# A nanobody against a Neisseria DUF4265 protein

The target is a DUF4265 domain-containing protein from Neisseria, possibly a single domain of it: MKSKLTVVYYDLESNIAEEILSGNIMPDGNFLIQEIPLFAPNLALNDIVAIEREDKMLFFDHLIKASGNTTINIVVLDHFPKDLLAAIEEHSGKIRKNGENYLSVNFPPKKYNSDLKGILNRYEEANILSYREACLGFS

The starting binder is a nanobody: QVQLAESGGGLVQPGGSLRLSCSASGGILGRGLVGWYRQAPGKQRELVASINSYGDGGTNYADSVKGRFTISRDNVEKRVYLEMNNLKPEDTAVYYCNAAKRRTQYWGQGTQVTVSS

Predicted starting complex, target first:
Amino acid sequence: MKSKLTVVYYDLESNIAEEILSGNIMPDGNFLIQEIPLFAPNLALNDIVAIEREDKMLFFDHLIKASGNTTINIVVLDHFPKDLLAAIEEHSGKIRKNGENYLSVNFPPKKYNSDLKGILNRYEEANILSYREACLGFS
Amino acid sequence: QVQLAESGGGLVQPGGSLRLSCSASGGILGRGLVGWYRQAPGKQRELVASINSYGDGGTNYADSVKGRFTISRDNVEKRVYLEMNNLKPEDTAVYYCNAAKRRTQYWGQGTQVTVSS
């Protein structure tokens, strides 16, 4: 059954924040996340999580089974490099954008590796972008 | 009424260690989102460490304490700890435990940590 999950987390400004993620309630009552998380840390696409119900809302409770996917958050400071886009595609990455200068990238298991980290680090050191390893999957 | 309680603060010399503990009535700290904040005189309160219920032990740290502070959770005792090592004078602050359950936040009264010769 398609539904929405509310995830409460501490944001980078030390505030409590909420993110709403689309997914499905499974037959066992757990929730399958079917949207790339933008802000909530330590969660990835296709994670299976336990929930608590309150009124008509579903709240994240805890991880049941990790998908093994990796979530990388990127803030564009200057421009989004074309060779980075090519590398993301080469590593089977999927991009979810939030506005002009923020994106979250999902990588399947074993696709987020040292080569991709090297590219990200070089652009971060050059102040072209900033990135965060929000959820590290299986390597 | 949920009440959080911090303990373990005190006076310590630079380079020393302290372990803070947070407990709550009702077992709320055994799971969920928990953080340690600190507030130094004249400064805004800042989050220094947090832990959630993810299977990977989802912990996050402020850059100023990374490598020196460790947050952990005891799911049996329903307590959260902050192990503070290699303490510096700039770590002097009141430390507060915060728990967030759904849309409600709970705060402790704070415990003073003073790092001085």

The site is mostly strand surface, including the target's Val8 to Tyr10, Glu18, Glu52 to Glu54 and Phe59 to Leu63, plus a loop carrying Asn42. Numbering is sequential along each chain, not an antibody scheme. All structures and binding outcomes here are computed, and none is measured. Each candidate is built from and compared with the reference, the best design so far.

## CDR3 and its neighbours

The binder's Arg103 forms a salt bridge with the target's Glu18 and lies against Met57 and Phe59. With Arg103Val, would the binder be predicted to hold on more firmly?

No, far less firmly, and no reliable pose emerges. Valine is probably too short for this patch and cannot pair with glutamate.

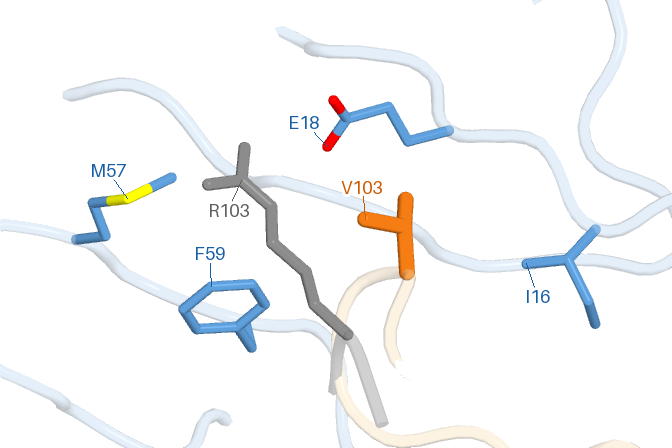
Arg103Val near the target's Glu18, Met57 and Phe59, with the old side chain gray, the new one orange and target residues blue. Throughout, dashed lines are the polar contacts of just the one model drawn; the discussion ignores those that don't recur across predictions.

The binder's Ser53 rests on the target's His62, and its Lys101 pairs with the target's Glu52. Do Ser53Trp and Lys101Asn together weaken the predicted interaction?

Yes, greatly, leaving the placement uncertain. Tryptophan may crowd the surface and asparagine may fall short of Glu52, but their effects cannot be separated.

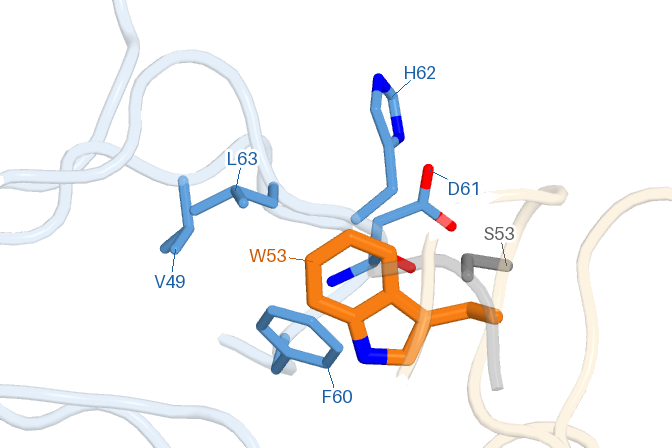
Ser53Trp, laid onto the earlier design's pose, near the target's Asp61 and His62.

## Around the target's Tyr10 and Phe60

In CDR1, the binder's Leu33 sits against the target's Val8, Tyr9 and Tyr10. Is the Leu33Gln variant predicted to be a poorer binder than the reference?

Yes, much poorer, with no dependable binding geometry. A polar amide likely suits this hydrophobic patch badly.

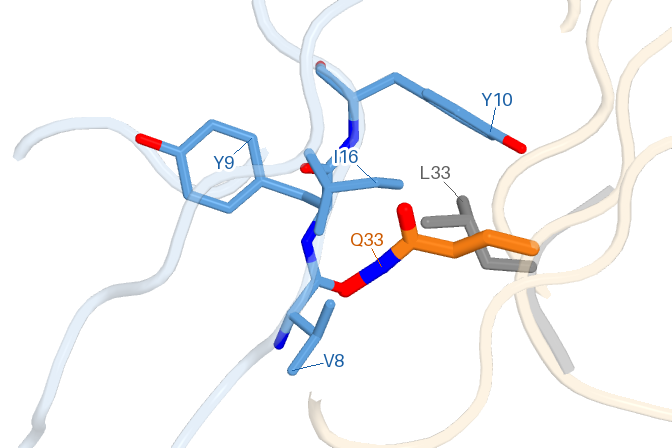
Leu33Gln beside the target's Val8, Tyr9 and Tyr10.

The binder's Arg31 pairs with the target's Asp61 and touches His62, while its Tyr54 lies against the target's Asn42, Leu43 and Phe60. What would you expect from Arg31Lys with Tyr54Phe?

A decline in predicted binding. Lysine keeps the salt bridge but loses His62, and phenylalanine adds the target's Leu63. Elsewhere, contacts with the target's Tyr10 and Ser14 slip, suggesting a small shift that cannot be assigned to either substitution.

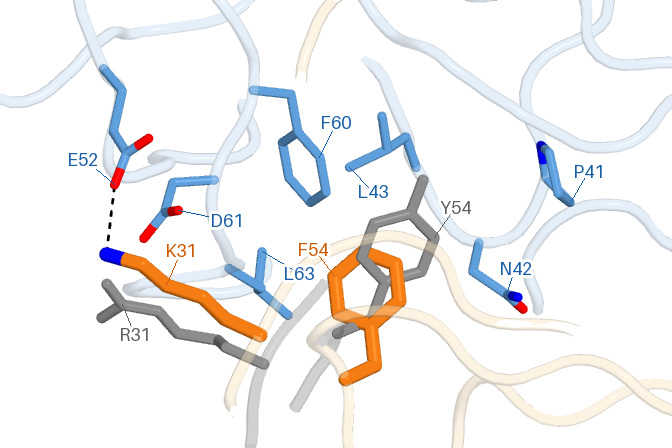
Tyr54Phe and Arg31Lys with the target's Asn42, Phe60, Asp61 and Leu63.

Would Leu33Phe, at the binder position covering the target's Val8 to Tyr10, give a firmer modelled hold?

No, a far weaker one, and the complex cannot be placed with confidence. Phenylalanine is hydrophobic too, so its bulk or flat shape is the likely problem.

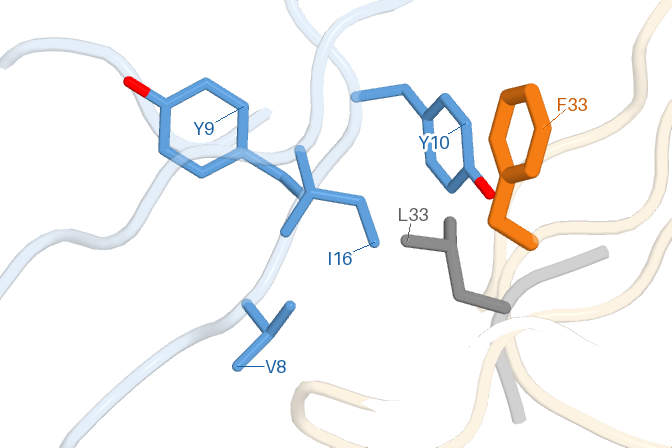
Leu33Phe beside the target's Val8, Tyr9 and Tyr10.

Leu33Ile alters the same contact, this time alongside Thr59Glu, where the binder's threonine only grazes the target's Asn42. Does the pair weaken computed binding?

Yes, sharply, and the pose is in doubt. Branching nearer the backbone may spoil the fit at position 33, though the added negative charge could also be responsible.

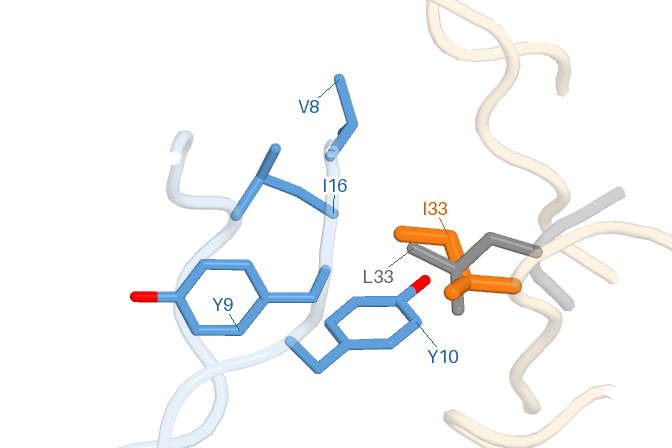
Leu33Ile beside the target's Val8, Tyr9 and Tyr10.

The binder's Gly55, in CDR2, has no lasting contact with the target. Is the Gly55Trp variant predicted to bind more poorly?

Yes, far more poorly, with no trustworthy pose. The earlier contacts do not explain this, but the loop may need glycine's flexibility or small size.

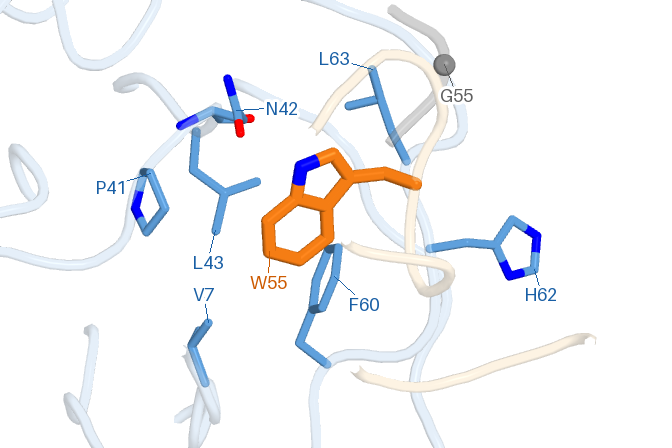
Gly55Trp, laid onto the earlier design's pose, near the target's Asn42, Phe60 and Leu63.

The binder's Leu33 and Ser50 both touch the target's Tyr10. What would you anticipate from Leu33Gly with Ser50Gln?

A steep predicted decline, again without a credible pose. Glycine removes the hydrophobic contact and glutamine may crowd Tyr10, so either could account for it.

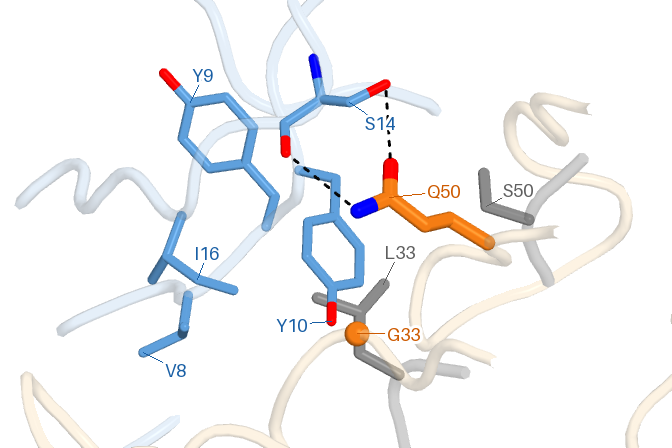
Leu33Gly and Ser50Gln around the target's Val8, Tyr10 and Ser14.

## Facing the target's glutamates

The binder's Arg102 forms salt bridges with the target's Glu52 and Glu54 and leans on Phe59. Would Arg102Tyr be predicted to hold more firmly?

No, less firmly. Tyrosine keeps Phe59 and hydrogen-bonds to the target's Glu52 and Asp61, but Glu54 is lost, as are some contacts at the target's Tyr10 and Ser14. Its hydroxyl may favor a position that suits the wider interface less well.

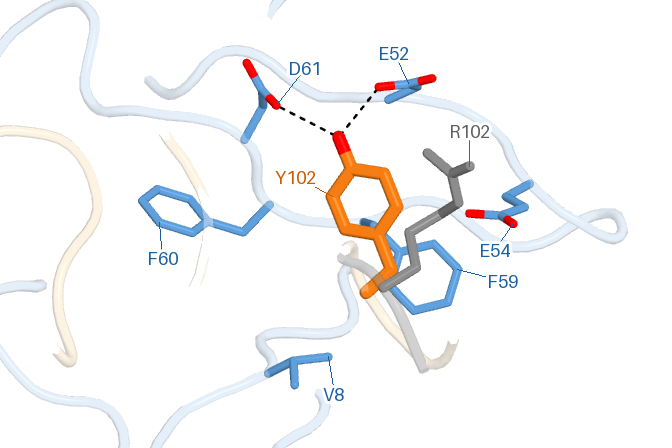
Arg102Tyr among the target's Glu52, Glu54, Phe59 and Asp61.

Does Arg103Ser, replacing the binder residue that spans the target's Glu18, Met57 and Phe59, weaken the modelled interaction?

Yes, severely, and no convincing pose is found. Like valine, serine presumably lacks the necessary reach and charge.

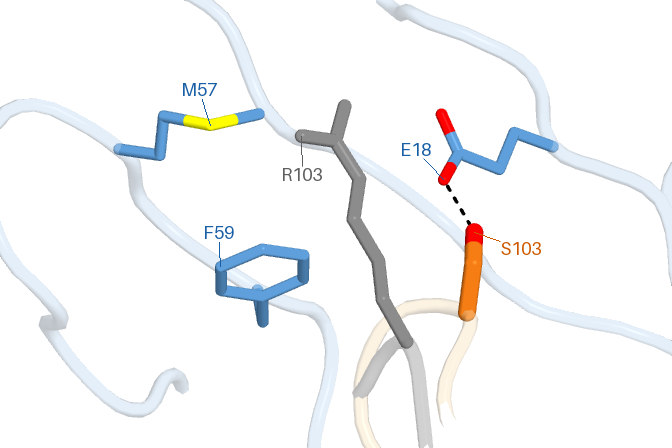
Arg103Ser near the target's Glu18, Met57 and Phe59.

The binder's Lys101 makes a salt bridge with the target's Glu52. Is the Lys101His variant a poorer predicted binder?

No, it is a better one, and it becomes the reference. Histidine hydrogen-bonds to Glu52, and the binder's Tyr54 gains contact with the target's His62. A less flexible side chain may keep the polar link at a lower entropic cost.

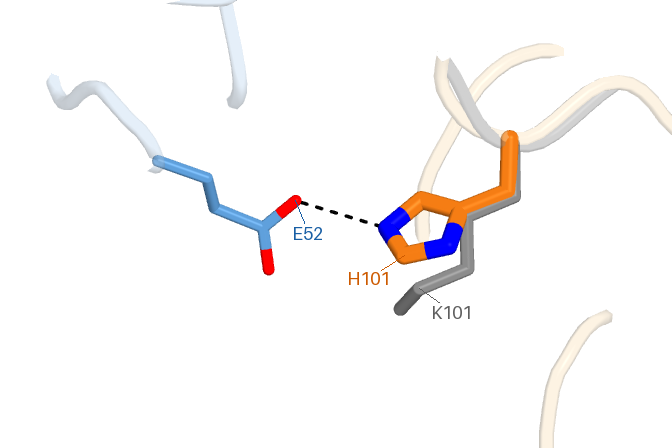
Lys101His beside the target's Glu52.

## CDR2 and nearby contacts

The binder's Asn52 hydrogen-bonds to the target's Asn42, which the binder's Gly58 just brushes. What would you expect from Asn52Leu with Gly58Asn?

A large decline in computed binding, with the pose unresolved. Leucine cannot make that side-chain hydrogen bond, and losing glycine may strain the loop, but neither effect is isolated.

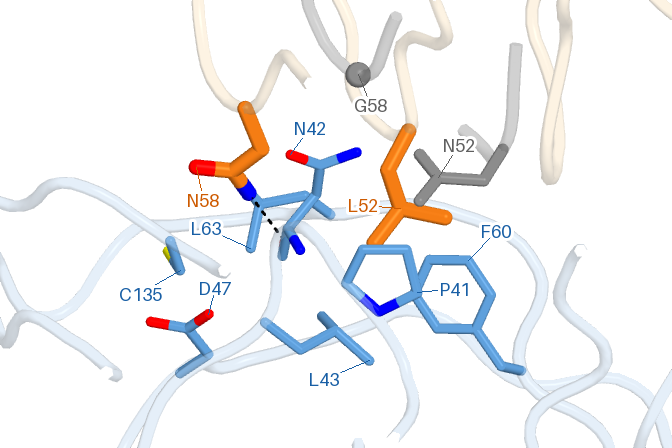
Asn52Leu and Gly58Asn near the target's Asn42, Phe60 and Leu63.

The binder's Ser53 now only skims the target's Phe60 to His62, while its Arg102 still pairs with the target's Glu52 and Glu54 and touches Phe59. Would Ser53Gly with Arg102Phe give a firmer predicted hold?

Yes, much firmer, and both substitutions enter the reference. Phenylalanine lies against all three of arginine's partners without salt bridges, while glycine makes little contact. The binder's Asn52 leaves the target's Asn42 for Phe60 and the backbone of Val8, and the binder's Thr59 gains a backbone hydrogen bond to Asn42.

A ring without tyrosine's hydroxyl may sit better here, or glycine may let CDR2 settle. Neither substitution earns the credit alone.

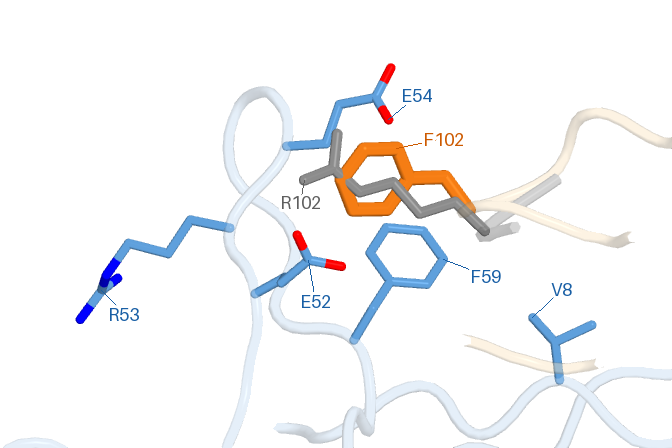
Arg102Phe against the target's Glu52, Glu54 and Phe59.

In this reference, the binder's Tyr54 rests on the target's His62. Does Tyr54Gly weaken the predicted interaction?

No, the interaction tightens, and this candidate becomes the reference. Gly54 itself hardly touches the target, but the binder's Gly53 now makes a backbone-to-backbone hydrogen bond with the target's Leu63. The binder's Asn52 returns to the target's Asn42, while the bonds newly gained by Asn52 and Thr59 disappear. Removing the ring probably lets the loop's backbone approach the target.

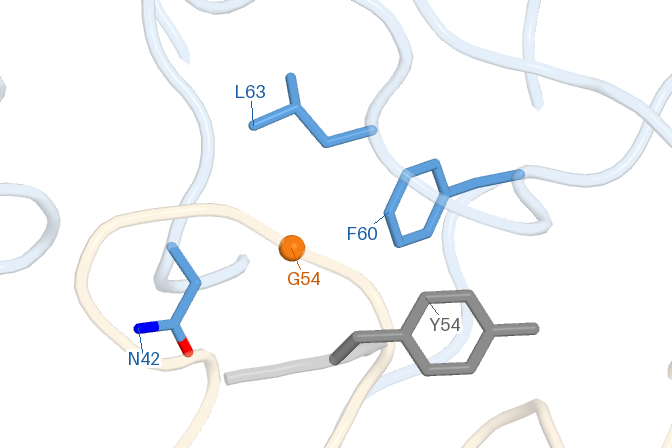
Tyr54Gly near the target's Asn42, Phe60 and Leu63, with the old binder laid onto the new pose.

The backbone of the binder's Gly55 now hydrogen-bonds to the target's Asn42. Is the Gly55Pro variant predicted to be a poorer binder?

Yes, poorer. Proline makes no stable contact, the binder's Asn52 swings away from Asn42, and the bond to the target's Leu63 is lost. Proline is rigid and has no backbone NH, so, as with tryptophan, the loop probably cannot take the shape glycine allows.

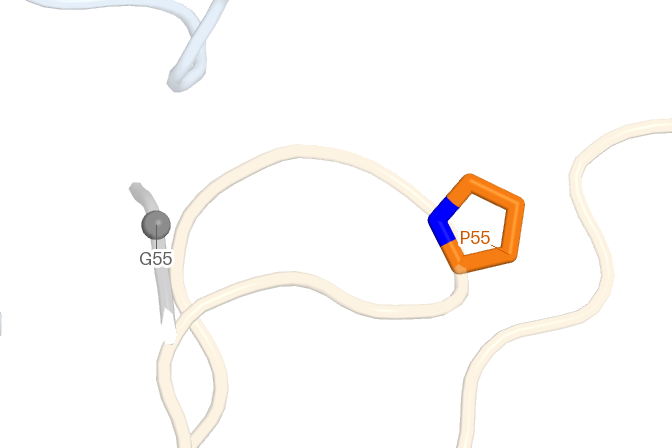
Gly55Pro, with the old binder laid onto the new pose and no target residue close enough to be drawn.

The binder's Ser50 sits against the target's Tyr10. What outcome would you anticipate for Ser50Thr?

A large predicted decline. Threonine still touches Tyr10, but the binder's Tyr37 loses its packing against the target's Tyr10 and Ser14, and the binder's Arg31 loses a salt bridge it had formed with the target's Glu52. One extra methyl group seems enough to disturb a tight fit.

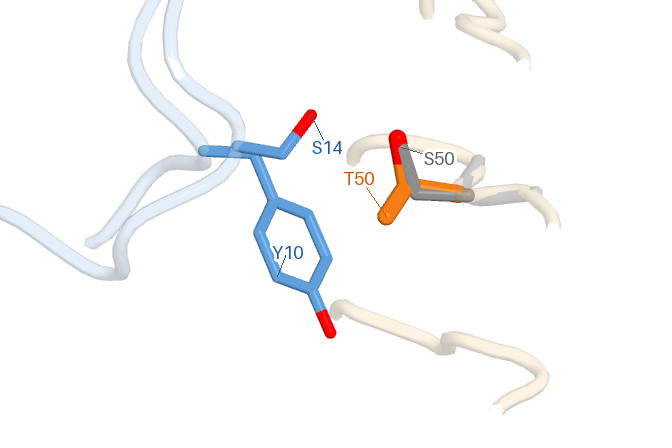
Ser50Thr near the target's Tyr10 and Ser14, with the old binder laid onto the new pose.

The binder's Gly58 makes only glancing contact with the target's Asn42. Would Gly58Leu firm up the modelled hold?

No, it loosens it. Leucine reaches the target's Asn42, Phe60 and Leu63, but the hydrogen bonds from the binder's Asn52 to Asn42 and from its Gly53 to Leu63 give way to others. The side chain likely takes space that the loop's backbone uses better.

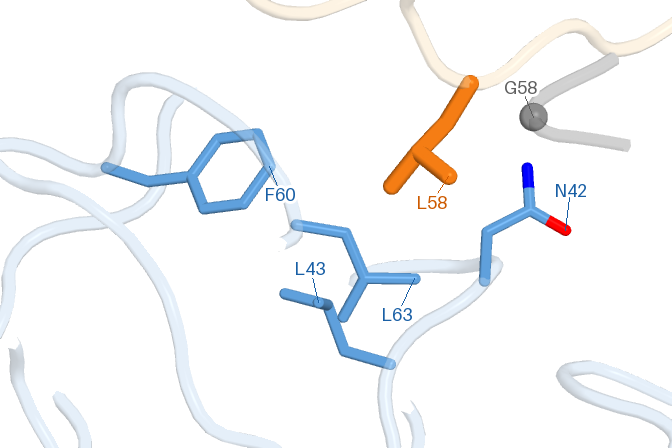
Gly58Leu among the target's Asn42, Phe60 and Leu63.

## The patch at the target's Glu18

The binder's Arg103 still pairs with the target's Glu18 and lies on Met57 and Phe59. Does Arg103Phe weaken computed binding?

Yes, greatly. The ring touches all three and adds the target's Thr6, but the salt bridge is gone, and CDR2 loses contacts with the target's Asn42, Cys135 and Leu136. Taken with valine and serine, this suggests that packing cannot replace the positive charge.

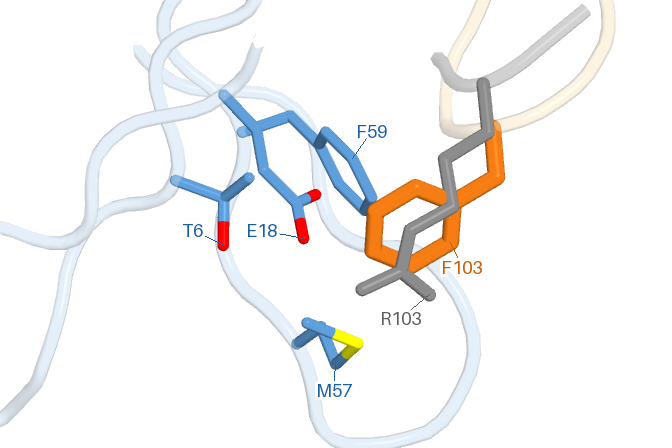
Arg103Phe against the target's Thr6, Glu18, Met57 and Phe59.

## What this target wants

The best design carries Ser53Gly, Tyr54Gly, Lys101His and Arg102Phe. It is predicted to bind far better than the start, with a confidently modelled interface: QVQLAESGGGLVQPGGSLRLSCSASGGILGRGLVGWYRQAPGKQRELVASINGGGDGGTNYADSVKGRFTISRDNVEKRVYLEMNNLKPEDTAVYYCNAAHFRTQYWGQGTQVTVSS

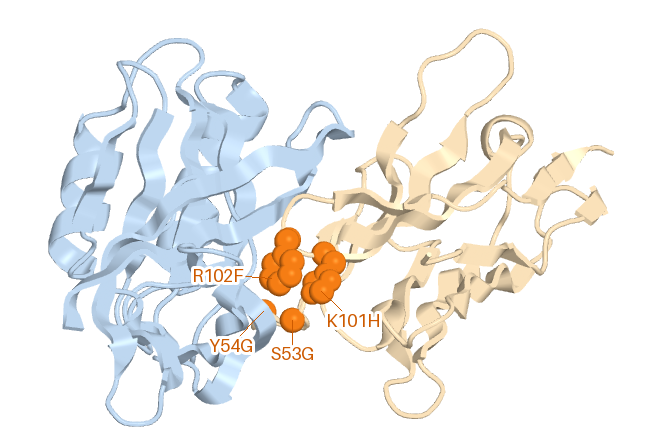
The final complex, with the target pale blue, the binder pale orange and the side chains that differ from the start as orange spheres.

Around the target's Tyr10, the predictions favor a close fit, with leucine at binder position 33 and a small serine at 50. The binder's Gly35, Tyr37, Leu47 and Asn98 complete this patch, though they were never varied.

Along the glutamates, they favor arginine at binder position 103 for the target's Glu18, and histidine at 101 for the target's Glu52. Phenylalanine at 102 covers the target's Phe59, although its benefit appears only alongside Gly53.

In CDR2, they favor glycines at 53, 54, 55 and 58, with Asn52 retained, so that the loop can hydrogen-bond to the target's Asn42 and Leu63. They argue against bulky or rigid replacements for these glycines, extra size at 50, any reshaping of Leu33 and losing the charge at 103, even when the replacement touches more of the target.